# Side-chain changes in a minibinder against an Acidobacteriota phosphatase

The surface covered by the binder was a largely hydrophobic patch of the phosphorylated carbohydrates phosphatase from Acidobacteriota, formed by two helical stretches and their adjoining loops.

Target sequence: MALAAVIFDFDGVLADSEPVHLQVFQTVLDSIGITFTAEEYYAKYLGYSDRDAFVQVLKDRGLTIEDASLEALLETKQALFPQAIGDHALYPGAAECIARVAAHVPVAIASGALRHEIELILARSGLDGRFPVIVAAGETPRSKPAPDPYARAFALLDASGALRAGAAPTDVVAIEDSEWGLQSARGAGLRTLAVLTSYGKDSLPSADAWVPSIAAVTIAELEGLVDARSIRA

Starting sequence of the 81-residue minibinder: SNGLSERERRILYKSAKIYMKYLVKLIKEALEEGDDESAETYVDTLERIVNTHNDKKMEKKLKKLQKEYYKLYRRNKRRRQ

Here is the predicted structure of the unmutated complex.
């Protein structure tokens, strides 16, 4: 059997959470006198950790921040996030996709989101416990597009005994929405499936295949990606 | 902002107050160094926060710092002419 596991990105694949992060950033930054737009968030600051985003936004406006103030802003964002994200953060079909895939192979998450945010959304969606392996923001030395998050997720799946004997990274499919996420997964030796949530095909050259949404992912598609003949043809 | 709960407003004010105290420190340092450009940025930012939260105690402090900033600005403007 070729398919050994599936590793999901979170934001933009399972959860529609980036607009909520923007909303909370806007609320917190407005409270300290800074107007922060969606345009600049998506153009300049997408992919930053919360910490780096606050620092860089202030720096770009000629302002600095010290640790005490920065920690207070981070705590405020974390405190506001649960209400802002609400109860219906998953994309349509994401829960069903997770259930379908998990019935066949082990599943994991490799994400730039904070562990508490991922766990909150999963719990509210009735999916707590579905991912014994989660690699979250700050849990590897380098973030996406470096291979670290996906390599770590693979290593943890292997160490847990979840992978069949002899499973290799090329037997694992990563599901991603971004070029930097696809590069991370490919750098870890994984096969890649893009969901076209955030970007079109032309912006995603590191994908081995693509689907229009998470709802469209099938076991047959995933198995086809790890078949050496389908990839090398 | 009109949709914010009382709890959310308190949380936002708490972190904003910490940052306002830091801005006061930055303004005083810029004034001592004669750096009116940095002082302007910090004063303008502090003013927006004070207005957002209606912080009357910080407003008094801000008005004093604004007077010192304008003295420095005028002095530096003359030297640059």
């Amino acid at each position: 059997m070729a398919l050994a596991a599936v590793i999901f990105d979170f934001d933009g694949v399972l959860a529609d959470s980036e607009p909520v992060h923007l909303q909370v950033f806007q609320t917190v930054l407005d409270s300290i006198g800074i107007t922060f737009t969606a345009e600049e968030y998506y153009a300049k600051y997408l992919g930053y950790s919360d910490r780096d985003a606050f620092v860089q936004v202030l720096k770009d406006r000629g302002l600095t921040i010290e640790d005490a103030s920065l920690e207070a802003l981070l705590e405020t964002k974390q405190a506001l996030f649960p209400q802002a994200i609400g109860d219906h953060a998953l994309y349509p079909g994401a829960a069903e996709c997770i259930a379908r895939v998990a019935a066949h192979v082990p599943v994991a998450i490799a994400s730039g989101a904070l562990r508490h945010e991922i766990e909150l959304i999963l719990a509210r969606s009735g999916l707590d416990g579905r991912f014994p392996v989660i690699v979250a923001a700050g849990e590897t030395p380098r973030s996406k597009p470096a291979p670290d998050p996906y390599a770590r997720a693979f290593a943890l799946l292997d160490a847990s005994g979840a992978l069949r004997a002899g499973a290799a990274p090329t037997d694992v499919v990563a599901i991603e929405d971004s070029e930097w996420g696809l590069q991370s997964a490919r750098g870890a030796g994984l096969r890649t499936l893009a969901v076209l949530t955030s970007y079109g095909k032309d912006s995603l050259p590191s994908a081995d295949a693509w689907v229009p949404s998470i709802a469209a992912v099938t076991i047959a598609e995933l198995e086809g990606l790890v078949d050496a003949r389908s990839i090398r043809a | 902002s009109n949709g914010l709960s009382e709890r959310e407003r308190r949380i936002l004010y708490k972190s904003a107050k910490i940052y306002m105290k830091y801005l006061v420190k930055l303004i005083k340092e810029a004034l001592e160094e004669g750096d009116d450009e940095s002082a302007e940025t910090y004063v303008d930012t502090l003013e927006r926060i004070v207005n957002t939260h209606n912080d009357k105690k910080m407003e008094k402090k801000l008005k004093k710092l604004q007077k010192e900033y304008y003295k420095l600005y005028r002095r530096n403007k003359r030297r640059r002419q």

The binder's first helix lay across both helical stretches and reached the target loop around Thr64, while its second helix met target residues Ser31 to Gly33 and Leu63. Each trial made one change to the best design so far. All structures and effects on binding described here were computed and, however plausible, were not measured.

## 1. Isoleucine 18 to serine

Ile18, in the binder's first helix, rested against target Ser69. With serine in its place, the design was predicted to bind worse. No reliable bound structure emerged, but the smaller, polar side chain probably gave up useful packing. Isoleucine was retained.

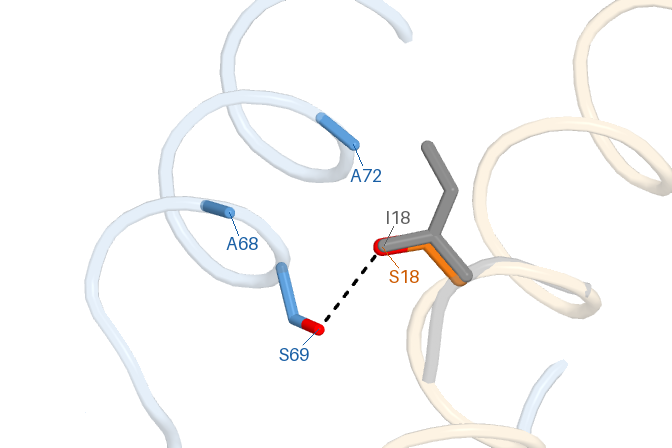
Isoleucine 18 to serine, with the old side chain in gray, the new one in orange and target Ala68, Ser69 and Ala72 in blue. Here and below, any dashes link polar atoms that lie close in one sampled model; the text follows the consensus of the predictions, so the two can differ.

## 2. Lysine 25 to glutamine

Further along that helix, Lys25 only grazed target Glu66. Changing it to glutamine was expected to reduce affinity sharply, so lysine stayed. The variant could not be placed with confidence; one possibility is that the positive charge had attracted Glu66 even without close packing.

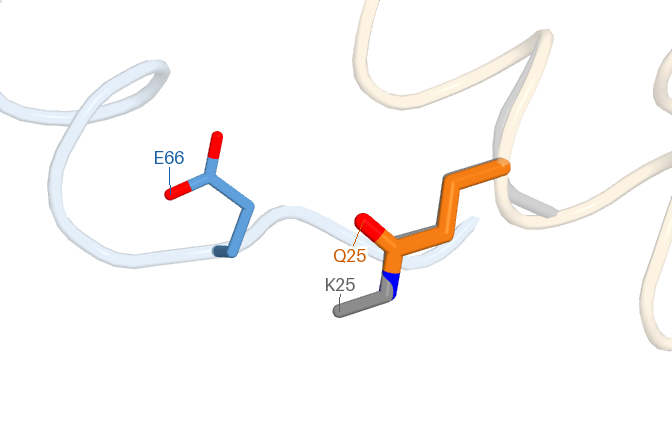
Lysine 25 to glutamine, shown with target Glu66.

## 3. Leucine 26 to methionine

The binder's neighbouring Leu26, in marginal contact with target Thr64, became methionine. The modelled interaction got much weaker, and the change was dropped. The bound arrangement was uncertain, and so slight an original contact did not explain the loss.

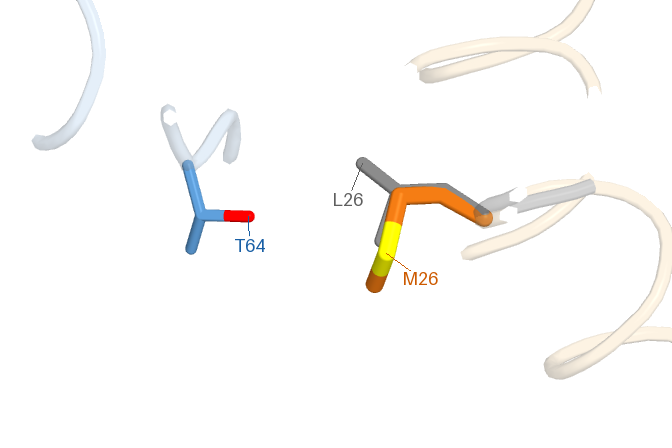
Leucine 26 to methionine, shown with target Thr64.

## 4. Leucine 12 to phenylalanine

Leu12 of the first helix sat among target Thr27, Val28, Ser31, Thr76 and Leu80. The phenylalanine variant was predicted to bind far worse and was discarded. It gave no dependable pose, but a rigid aromatic ring was probably too bulky for this space between the target's helices.

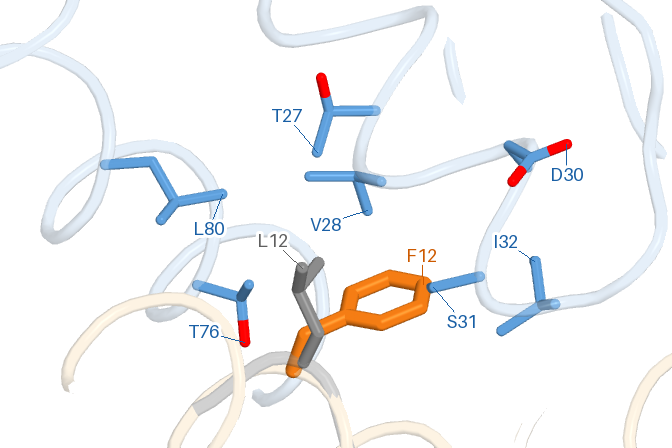
Leucine 12 to phenylalanine, laid onto the earlier design's pose, with target residues including Thr27, Val28, Ser31, Thr76 and Leu80.

## 5. Glutamate 8 to aspartate

Early in the first helix, Glu8 leaned on target Leu80. Shortening it to aspartate greatly weakened the modelled interaction, and glutamate was kept. The variant's placement was unresolved. Aspartate holds its charge closer to the backbone and favors helices less, which may have compromised packing or the local fold.

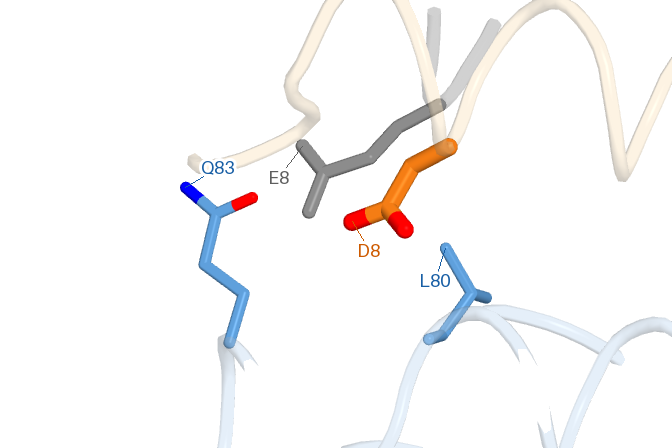
Glutamate 8 to aspartate, laid onto the earlier design's pose, with target Leu80 and Gln83.

## 6. Threonine 45 to glutamine

In the binder's second helix, Thr45 touched target Leu63. Glutamine here was expected to enhance affinity, and the variant became the best design so far.

Gln45 kept the Leu63 contact and formed hydrogen bonds to the backbone of target Ile32 and Gly33. Elsewhere, binder Tyr19 gained contact with target Leu58, while binder Thr41 left Leu63 and binder Arg48 lost its hydrogen bond to Gly33. The longer side chain apparently bridged two target loops, its amide reaching backbone groups that threonine could not.

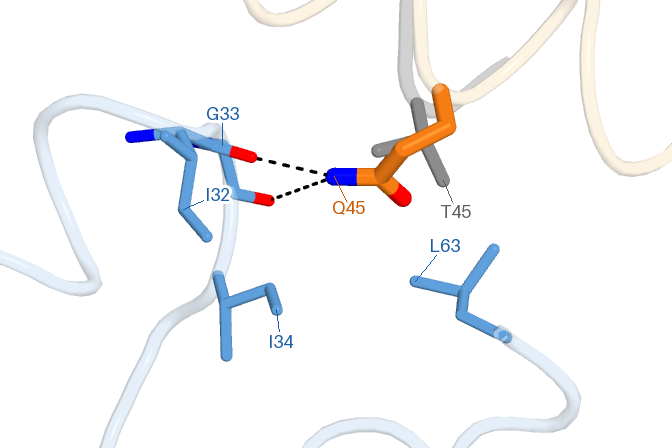
Threonine 45 to glutamine, shown with target Ile32, Gly33, Ile34 and Leu63.

## 7. Serine 15 to methionine

Ser15, in the first helix, lay against target Ala72 and Leu73 and hydrogen-bonded to Thr76. With methionine there, the design was predicted to bind worse and was set aside.

Met15 touched the same residues and also target Val28, but lacked the hydrogen bond. Binder Leu12 lost contact with Val28, as did binder Tyr19 with target Ile65. The larger side chain seemed to gain its packing at its neighbours' expense.

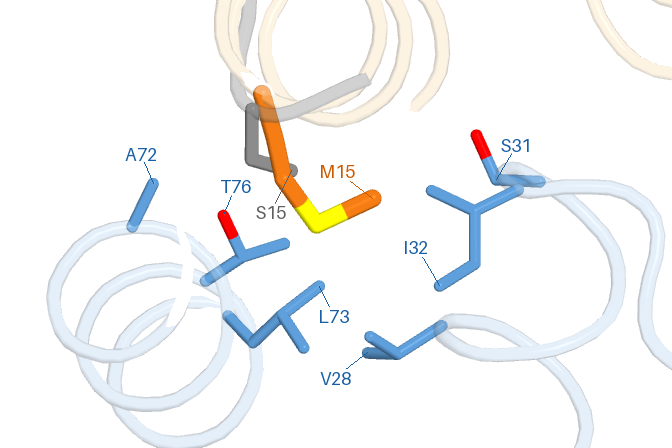
Serine 15 to methionine, with target residues including Val28, Ala72, Leu73 and Thr76.

## 8. Threonine 52 to valine

Thr52 of the second helix just brushed target Asp30 and Ser31. The modelled interaction got stronger with valine, which was carried forward alongside Gln45.

Val52 settled against Ser31, although binder Tyr19 lost its contact with target Leu58. Valine resembles threonine in shape but has a methyl in place of the hydroxyl, so it probably allowed closer packing without the cost of burying a polar group.

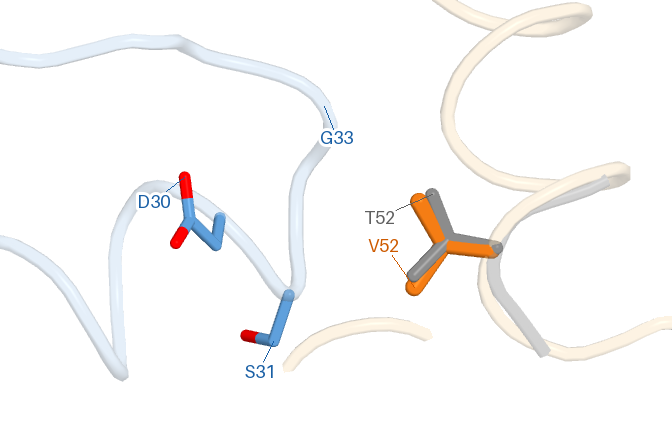
Threonine 52 to valine, shown with target Asp30, Ser31 and Gly33.

## 9. Tyrosine 22 to phenylalanine

In the best design so far, Tyr22 of the first helix lay along target Thr64, Ile65 and Glu66. The change to phenylalanine was expected to reduce affinity and was not adopted. Phe22 touched the same residues, so contacts alone did not account for the result. The hydroxyl, absent in phenylalanine, may have suited this partly polar loop, where Tyr22 had hydrogen-bonded to Thr64 in the starting design.

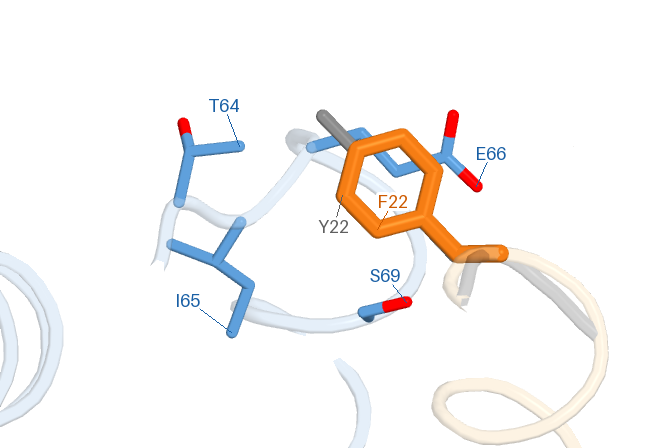
Tyrosine 22 to phenylalanine, shown with target Thr64, Ile65, Glu66 and Ser69.

## 10. Isoleucine 49 to tyrosine

Ile49, in the second helix, made a hydrophobic contact with target Ile32. Tyrosine made the modelled interaction far weaker, so isoleucine remained.

Tyr49 lost that contact and scarcely reached target Ser31. Binder Ala16, Tyr19 and Met20 gained contacts with target Ser31, Leu58 and Ile32, respectively. This suggested that the ring did not fit where isoleucine had, and that the interface shifted around it.

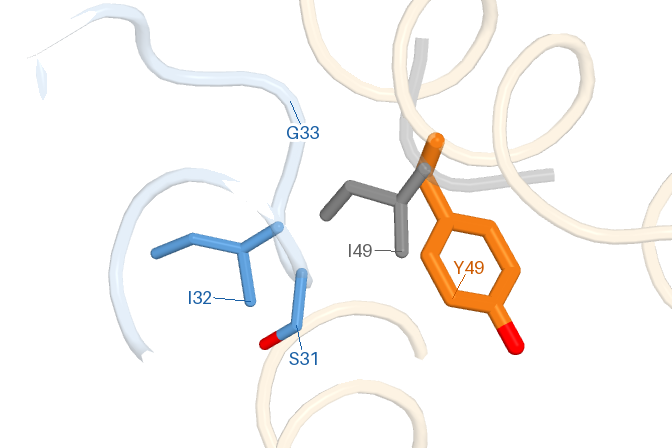
Isoleucine 49 to tyrosine, shown with target Ser31, Ile32 and Gly33.

## 11. Tyrosine 22 to histidine

Binder Tyr22, still spanning target Thr64 to Glu66, was next changed to histidine. This variant was predicted to bind worse, and tyrosine stayed. His22 touched only Glu66, so the smaller ring presumably covered too little of the loop.

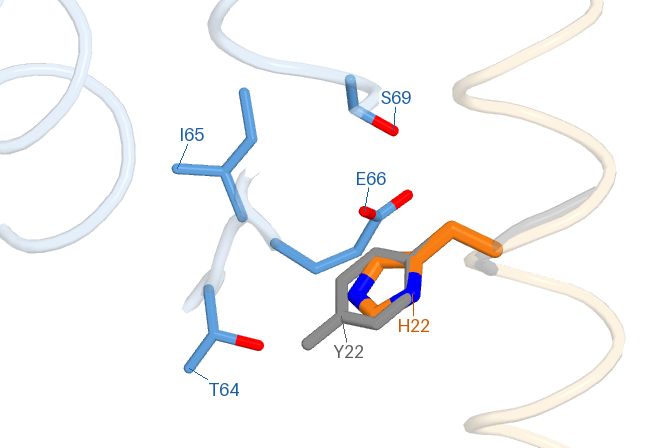
Tyrosine 22 to histidine, shown with target Thr64, Ile65, Glu66 and Ser69.

## 12. Serine 15 to alanine

Alanine replaced binder Ser15, which had contacted target Ala72 and Leu73 and hydrogen-bonded to Thr76. The change was expected to enhance affinity and joined Gln45 and Val52 in the best design so far.

Ala15 touched only Ala72, while binder Tyr19 regained target Leu58. Alanine favors helices, and the serine hydrogen bond may not have repaid the cost of removing its hydroxyl from water. Taken with the methionine result, this pointed to a tight site suited to a small nonpolar residue.

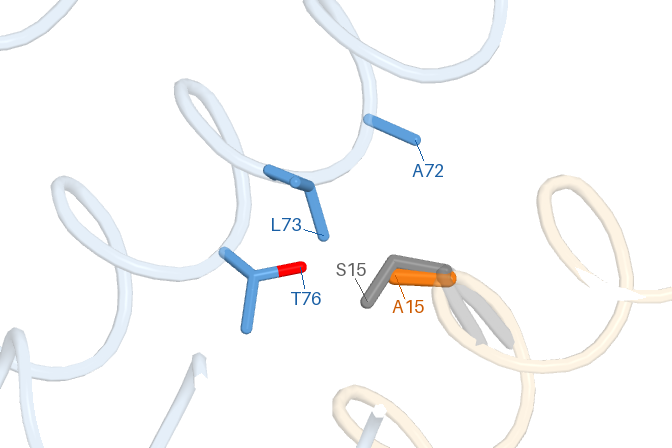
Serine 15 to alanine, shown with target Ala72, Leu73 and Thr76.

## 13. Glutamate 8 to leucine

Binder Glu8, resting on target Leu80, was changed to leucine. Predicted affinity was essentially unchanged, and glutamate was retained. Leu8 kept the contact, but binder Leu4 lost target Thr27 and binder Leu12 lost Leu80. The negative charge thus seemed dispensable; unlike aspartate, both glutamate and leucine sit comfortably in helices.

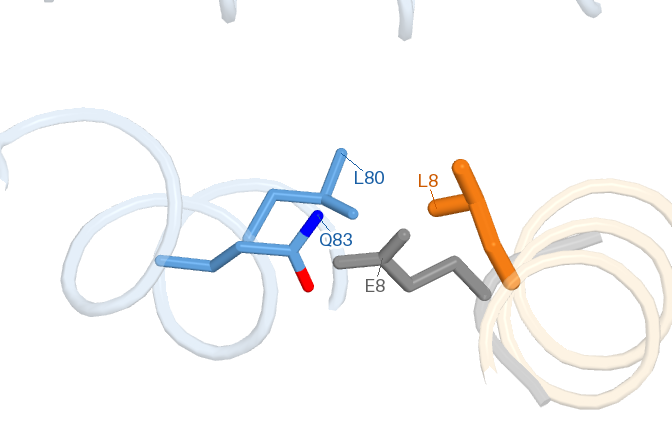
Glutamate 8 to leucine, shown with target Leu80 and Gln83.

## 14. Asparagine 2 to serine

Asn2, in the binder's N-terminal loop, had no lasting contact with the target. With serine, the modelled interaction got much weaker, and the change was rejected. Ser2 made no consistent contact either, leaving the result unexplained by the interface.

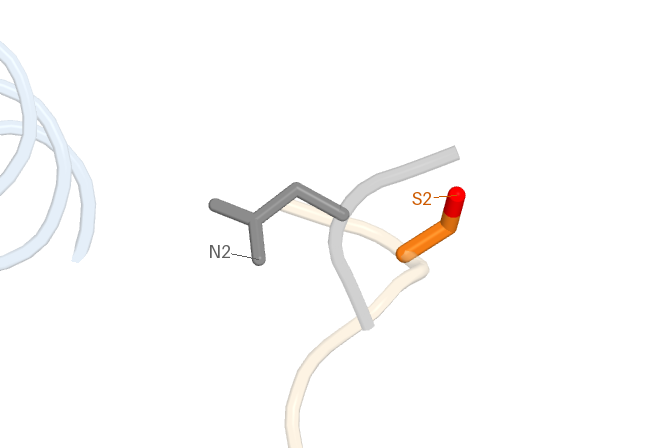
Asparagine 2 to serine, with the old binder laid onto the new pose and no target residue near enough to draw.

## 15. Asparagine 2 to leucine

The same unengaged Asn2 was then changed to leucine. The design was predicted to bind about as well as before, and asparagine stayed. Leu2 also formed no stable contact, so the contacts gave no reason why leucine and serine differed.

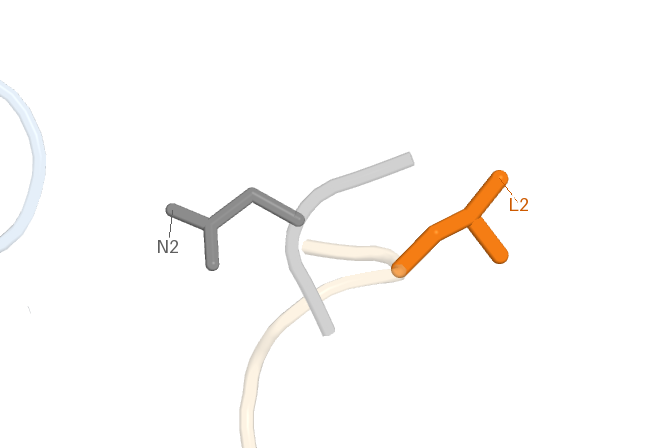
Asparagine 2 to leucine, with the old binder laid onto the new pose and no target residue within drawing range.

## 16. Serine 1 to glycine

Ser1, at the binder's tip, had no persistent target contact. Changing it to glycine left expected affinity about level, and serine was kept. Gly1 likewise stayed free of the target, as might be expected of a loose chain end.

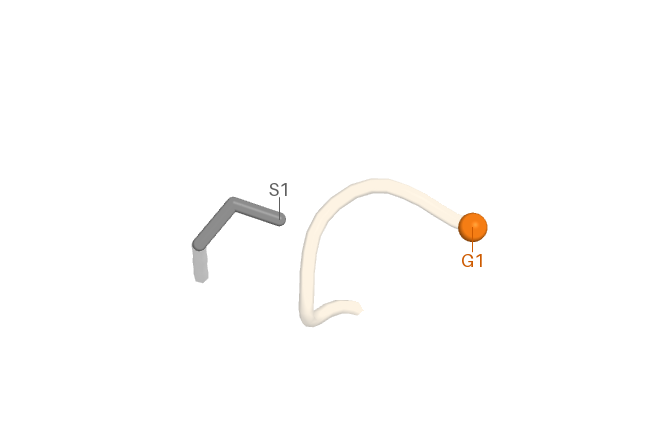
Serine 1 to glycine, with the old binder laid onto the new pose and no target residue close enough to show.

## The final design and the target's preferences

The best design overall combined threonine 45 to glutamine, threonine 52 to valine and serine 15 to alanine. It was predicted to bind far better than the starting design, and its interface was modelled with confidence.

Final sequence: SNGLSERERRILYKAAKIYMKYLVKLIKEALEEGDDESAETYVDQLERIVNVHNDKKMEKKLKKLQKEYYKLYRRNKRRRQ

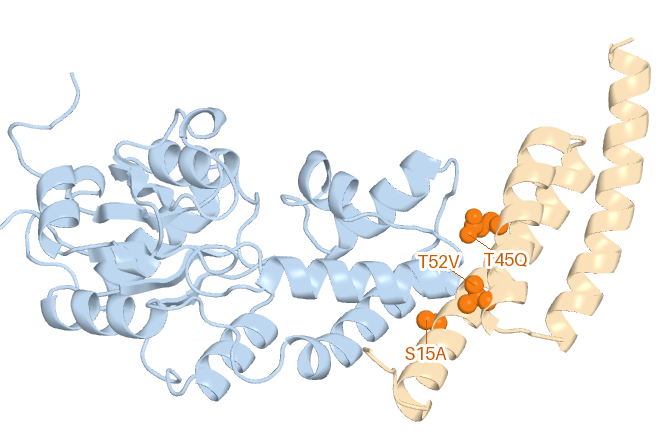
The whole final complex, with the target in pale blue, the binder in pale orange and the side chains that differ from the start as orange spheres.

On the binder's first helix, the predictions favored leucine at 12 between the target's helices, a small alanine at 15 against target Ala72, hydrophobic isoleucine at 18, and tyrosine at 22 along the target loop. Binder Tyr19, never varied, also carried the interface, touching target Ile32, Leu58, Ile65 and Ser69 and hydrogen-bonding to the Thr64 backbone. Position 8 accepted glutamate or leucine. On the second helix, the predictions favored glutamine at 45 to reach the target backbone, with branched aliphatic residues at 49 and 52 against target Ile32 and Ser31.

The predictions argued against the bulkier residues tried at binder positions 12, 15 and 49, aspartate at 8, serine at 18, and phenylalanine or histidine at 22. They also favored keeping Lys25 and Leu26 and avoiding serine at 2, although these binder positions made little or no contact. Overall, they favored compact nonpolar side chains against the target's helices and hydrogen-bonding groups that could reach its loops.